# Nanobody replacements against an FeS cluster biogenesis domain-containing protein from Bacillota

Target sequence: MVVPQVDLQVNLSEQALEYIKEHGGILTLDEAPQTGCCTNIVFIGAHSGKPEEEGYFGVKEQDEILIYYDPYVIKKDKHYEVVLEGILKWQTLRVY

Starting nanobody, numbered sequentially along the chain: QVQLVESGGGLVQPGGSLRLSCAASGFTDEIIRMAWFRQAPGKEREGVSWLRTYSGRTTYVDSVKDRFTISRHNANNTVYLQMNMLKPEDTAIYYCAALVLTDGYDYGDEFDYWGQGTQVTVSS

Co-folded model of the target and the binder:
Amino acid sequence: MVVPQVDLQVNLSEQALEYIKEHGGILTLDEAPQTGCCTNIVFIGAHSGKPEEEGYFGVKEQDEILIYYDPYVIKKDKHYEVVLEGILKWQTLRVY
Amino acid sequence: QVQLVESGGGLVQPGGSLRLSCAASGFTDEIIRMAWFRQAPGKEREGVSWLRTYSGRTTYVDSVKDRFTISRHNANNTVYLQMNMLKPEDTAIYYCAALVLTDGYDYGDEFDYWGQGTQVTVSS
């Protein structure tokens, strides 16, 4: 199976990196959940852990973690930033 | 040369079923998304169901959840819409649409290719 060639450019904030390391050392960048049907404008979401289906994801080792990313939604030449937002049990990873 | 052809529309009674097909031909670029849209008389076209071909992930508009199923044969570029428990409000022209992978990976909110549509009429 051929995965589209895309060079992921991502920076992790210190807080996001610590969070990911504490939750298994794996980050997934995937399409954020859609609230409705059927637009081709998609947003990128982040979560700790592997994607539910790995077969088409790219994998990159960076900052001592593994990053899975969806090559069909990652834009060429865009720099992404992953940050940790929220407090305590309401913390979540965000992609900018 | 690139073509999407819908089939399977028709007249059916409330509670009935229909299966729509959309055959894609002539594509040299990878199709990455396929969708069904519908347009009822006097209304704007609305999305019905969406399939991501590379993952198999599907999305449905709330009004058709649990009644409609989008699917694809992996060996060809044919997408189906199984429509069960049909209601009069499902009456519409149903369109197949496709999005292809581009070098820029920068997609607008519209699909690149559209079929000519197939009429579904649900009436007693």

All structures and binding effects here are computed predictions, not measurements.

## Y54R

The first candidate carries Y54R and is predicted to bind more loosely than the parent sequence, here the starting nanobody. In CDR2, Tyr54 lies against target Tyr56 and Tyr72, whereas the arginine version has no reliable placement. A flexible, charged side chain is probably a poor substitute for a ring between aromatic neighbors.

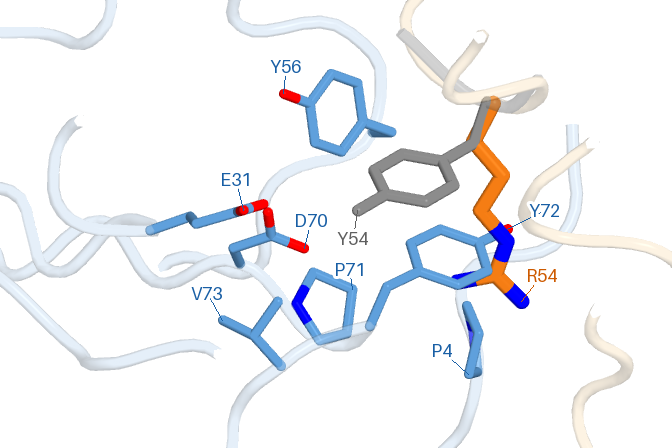
Y54R laid onto the earlier pose near target Tyr56 and Tyr72, with the old side chain gray, the new one orange and target residues blue. These views use one predicted model apiece and draw its polar contacts as dashes; only those that persist from model to model count as bonds in the text.

## R57Y

As a result of R57Y, predicted affinity decreases. Arg57 in CDR2 forms a salt bridge with Asp30 on a target strand. Tyrosine cannot supply the positive charge, which may be why the modelled complex becomes uncertain.

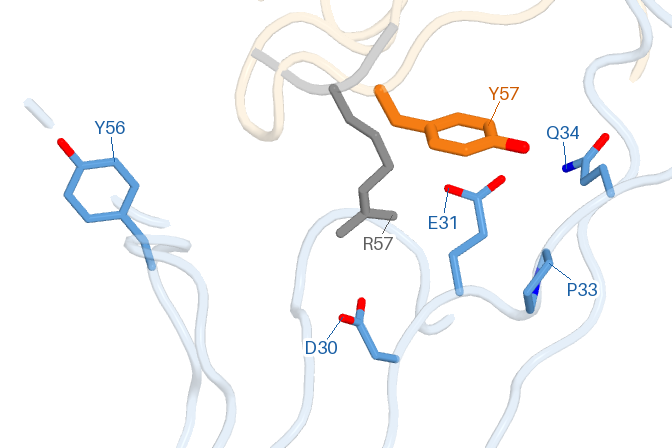
R57Y near target Asp30, Glu31 and Tyr56.

## F111R

Owing to F111R, the modelled complex weakens sharply. Phe111 in CDR3 rests against Asn40 in a target loop, and with arginine there is no convincing binding arrangement. The flat, nonpolar ring seems to matter even though its partner is polar.

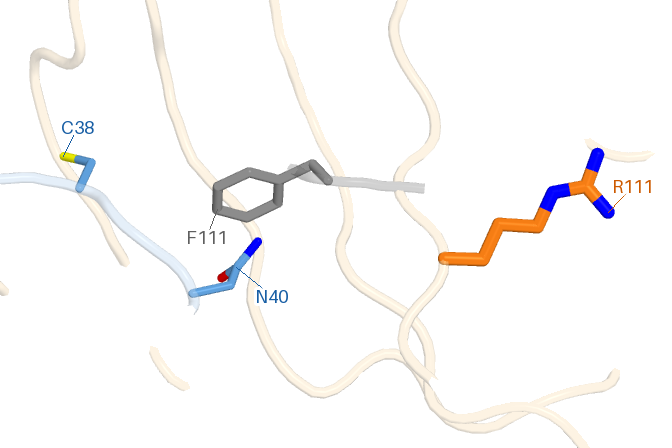
F111R laid onto the earlier pose beside target Cys38 and Asn40.

## R57H

R57H seems to diminish predicted affinity, and the nanobody's placement is again in doubt. Histidine is shorter than arginine and mostly neutral at physiological pH, so it likely cannot maintain the salt bridge to target Asp30.

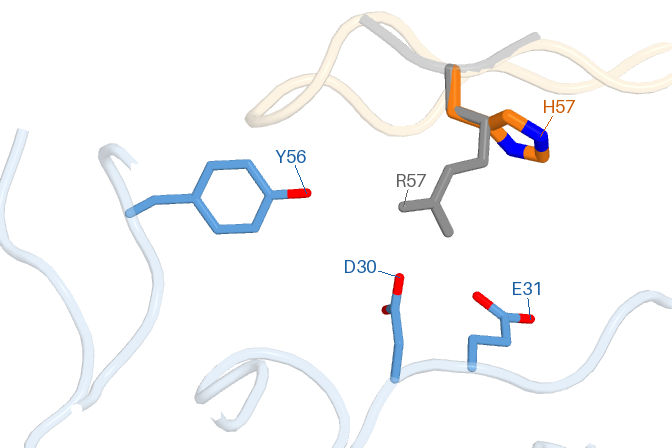
R57H near target Asp30, Glu31 and Tyr56.

## W50L

W50L renders the nanobody a more potent binder in the prediction. Trp50 in CDR2 touches target Gln34, Cys38 and Thr39. Leucine keeps only Cys38, and binder Thr59 also loses its contact with target Cys37.

Lost contacts do not explain a gain, though a smaller hydrophobic side chain may sit more comfortably against this loop. This candidate becomes the parent sequence.

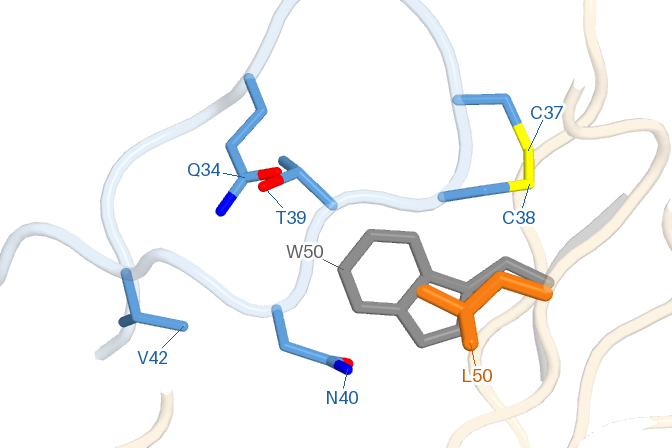
W50L beside target Gln34, Cys37, Cys38 and Thr39.

## R57L

With R57L, the candidate is expected to bind more loosely than the parent sequence. Arg57 now hydrogen-bonds to target Tyr56 as well as pairing with Asp30, while leucine finds no lasting partner. A new hydrogen bond from binder Thr59 to the target Cys37 backbone apparently does not compensate. Like tyrosine and histidine, leucine lacks arginine's combination of reach and charge.

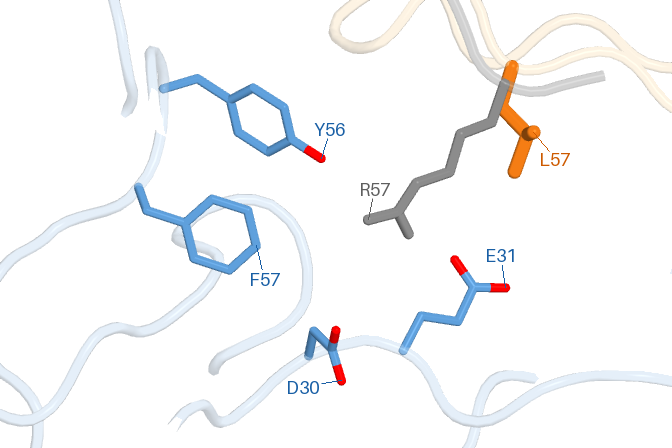
R57L near target Asp30 and Tyr56.

## L50M

After L50M, predicted affinity holds about steady. Methionine leans on target Cys38 just as leucine does, suggesting that either medium-sized hydrophobic side chain serves. The parent sequence keeps Leu50.

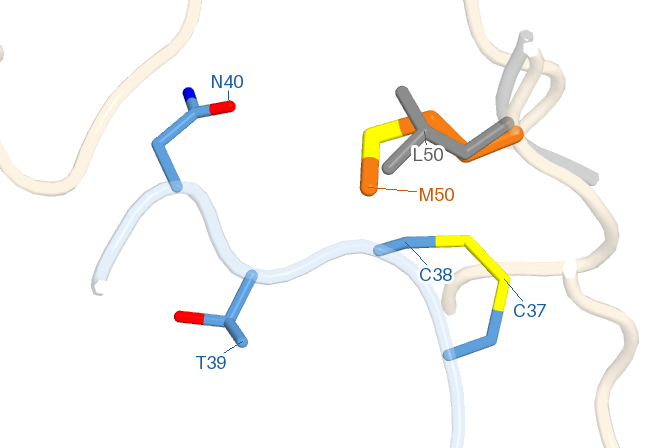
L50M beside target Cys38 and its neighbors Cys37 and Thr39.

## Y54R with Leu50 in place

Owing to Y54R, the modelled complex weakens greatly in this background. Tyrosine's packing against target Tyr56 and Tyr72 again gives way to an unresolved pose. The need for the ring seems to persist whether binder position 50 holds tryptophan or leucine.

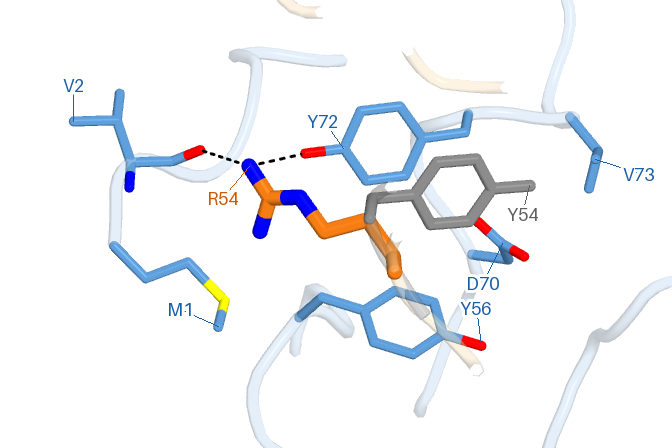
Y54R near target Tyr56, Asp70 and Tyr72.

## I32V

I32V seems to leave predicted affinity intact. In CDR1, both isoleucine and the shorter valine touch target Tyr72, so the extra carbon probably adds little. Ile32 stays in the parent sequence.

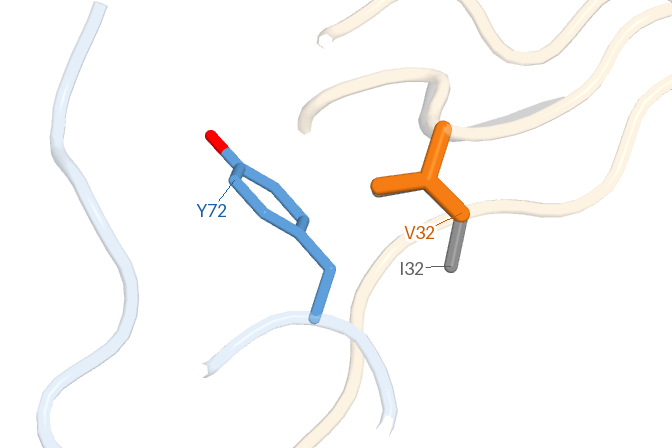
I32V beside target Tyr72.

## R52Q

R52Q makes the candidate a more potent binder in the model. In CDR2, a salt bridge to Glu31 on a target strand becomes a hydrogen bond to the same residue. Binder Thr59 regains target Cys37, and binder Tyr105 picks up target Val73.

A shorter, neutral donor may satisfy Glu31 while letting the surrounding surfaces settle closer, so a salt bridge is not automatically the best option. Gln52 joins Leu50 in the parent sequence.

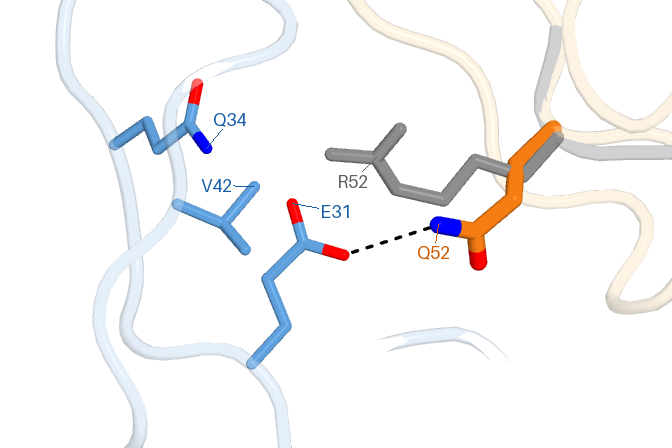
R52Q near target Glu31, Gln34 and Val42.

## Y105R

The candidate with Y105R is predicted to bind more tightly than the parent sequence. Tyr105 in CDR3 lies against target Val42, Tyr72, Val73 and Lys75, hydrogen-bonds to the Asn40 backbone, and pairs backbone to backbone with Ile74. Arginine instead hydrogen-bonds to the backbones of Gln5 and Pro71 and packs along the loop from Tyr72 to Lys75.

Elsewhere, binder framework residue Phe37 gains contact with target Cys38, binder Tyr54 meets target Asp70, and binder Gly104 forms a backbone hydrogen bond with target Lys76. Arginine plausibly fits because its long stem can pack while its tip donates to backbone carbonyls. Arg105 is carried forward.

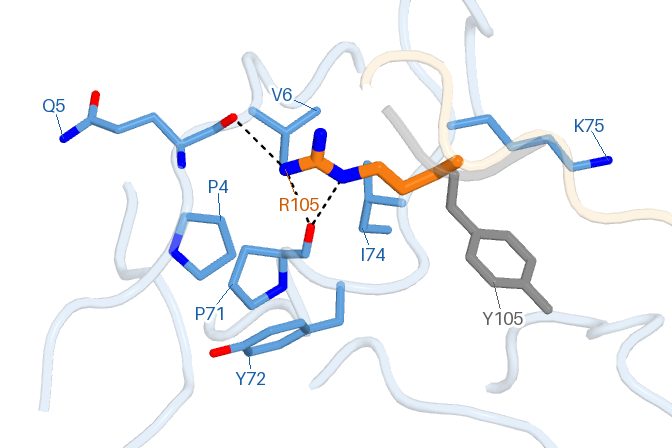
Y105R among target Gln5, Pro71, Tyr72, Ile74 and Lys75.

## F111T

As a result of F111T, predicted affinity drops steeply. The phenylalanine's contact with target Asn40 gives way to a complex that cannot be placed with confidence. Threonine is small and polar and, like arginine, offers no aromatic face, which may be the shared problem.

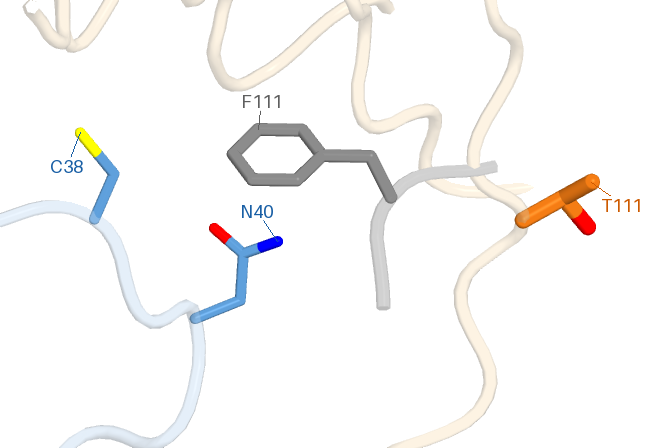
F111T laid onto the earlier pose beside target Cys38 and Asn40.

## Y54D

Owing to Y54D, the modelled complex weakens severely. By now Tyr54 packs against target Tyr56, Asp70 and Tyr72 and hydrogen-bonds to Asp70. The aspartate version has no dependable pose. Repulsion from Asp70 could contribute, but since arginine also fares poorly, loss of the tyrosine itself is the likelier common cause.

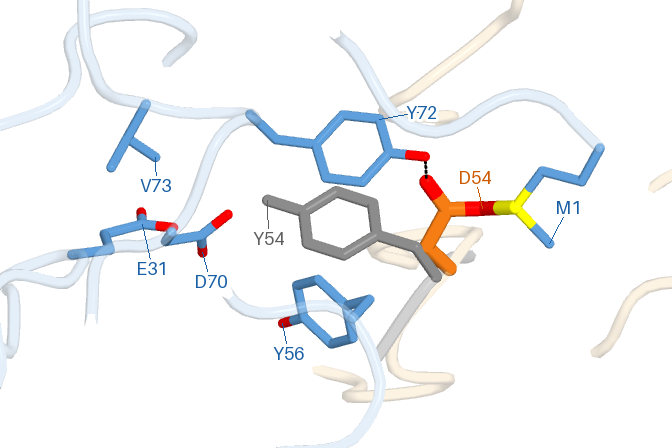
Y54D near target Tyr56, Asp70 and Tyr72.

## G104Y

G104Y appears to leave computed affinity about where it is. This CDR3 position keeps its backbone hydrogen bond with target Lys76, and the new ring adds packing on that lysine, while binder Glu30 stops packing against target Tyr72. The changes may cancel, or the backbone bond may be what counts. The parent sequence retains Gly104.

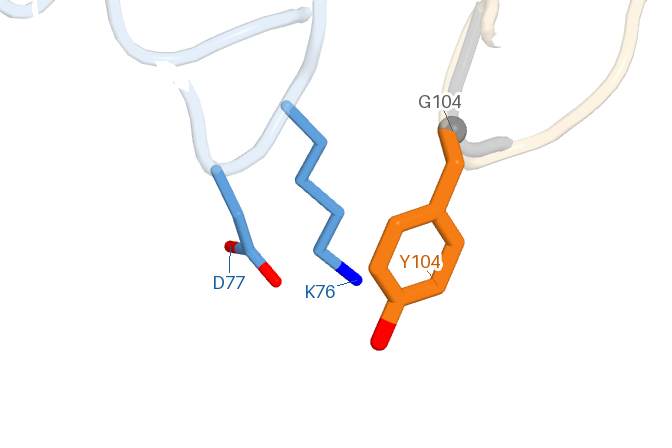
Y104 from the G104Y replacement beside target Lys76 and Asp77.

## Y107V

Y107V renders the nanobody a far less potent binder in the prediction. Tyr107 in CDR3 hydrogen-bonds to the backbone of target Tyr72, whereas valine only grazes Tyr72 and Lys75. Binder Glu30 also loses its packing on Tyr72, and binder Tyr54 gives up target Asp70 and touches Met1. Tyrosine's reach and hydroxyl probably help hold this whole region in register.

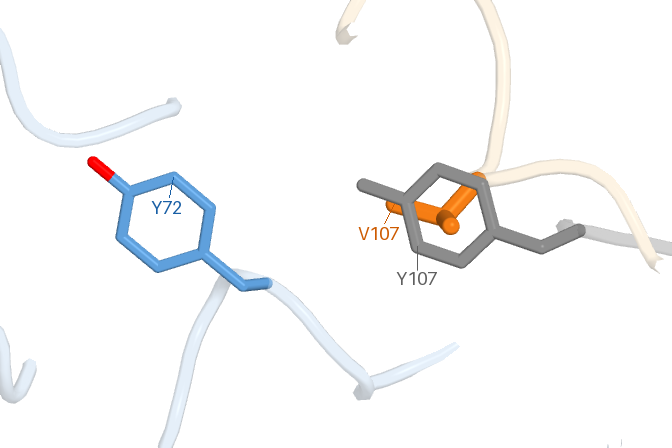
Y107V near target Tyr72, with the old binder laid onto the new pose.

## F111L

With F111L, the candidate is predicted to bind far more loosely than the parent sequence. Leucine hardly reaches target Asn40. The backbones of binder Gly108 and Glu110 gain hydrogen bonds to Asn40, but packing is lost between binder Arg33 and Asn40, binder Arg105 and target Tyr72, and binder Asp109 and target Ile41.

Taken with arginine and threonine, this suggests that hydrophobicity alone is insufficient: the ring's size and shape may support the surrounding contacts.

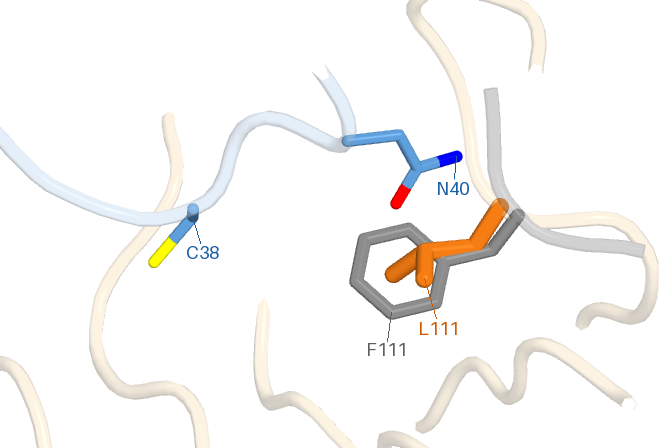
F111L beside target Cys38 and Asn40.

## W50L+R52Q+Y105R

The best design overall combines these replacements. It is predicted to bind far better than the starting nanobody, with a confidently modelled interface.

Final sequence: QVQLVESGGGLVQPGGSLRLSCAASGFTDEIIRMAWFRQAPGKEREGVSLLQTYSGRTTYVDSVKDRFTISRHNANNTVYLQMNMLKPEDTAIYYCAALVLTDGRDYGDEFDYWGQGTQVTVSS

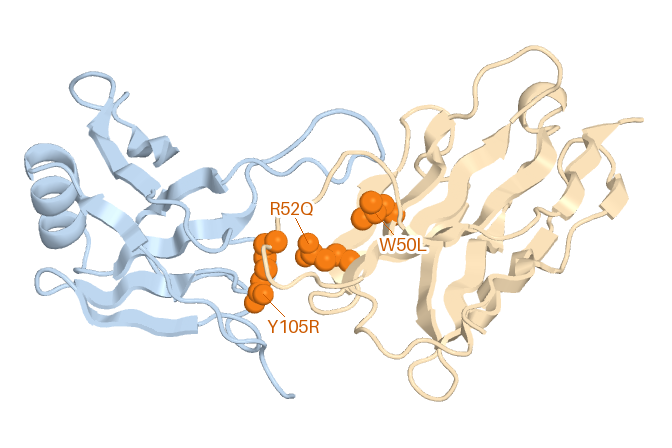
The whole final complex, with the target pale blue, the binder pale orange and the side chains changed by W50L+R52Q+Y105R as orange spheres.

## What this target wants from a binder

Around the target's Tyr72 loop, the predictions favor binder Tyr54 against Tyr56, Asp70 and Tyr72, with Tyr107 bonding to the Tyr72 backbone and Arg105 reaching the backbones of Gln5 and Pro71. Binder positions 32 and 104 look more forgiving, accepting valine and tyrosine respectively.

At the target's Cys38 and Asn40 loop, they favor the aromatic ring of binder Phe111 and a medium-sized hydrophobic residue, leucine or methionine, at position 50. The acidic strand calls for different partners side by side: a long, positive Arg57 for target Asp30, and a neutral Gln52 for Glu31.

The predictions argue against putting a charged residue at binder position 54, removing the charge at 57, shortening Tyr107 to valine, or giving up the ring at 111, even for another hydrophobic side chain.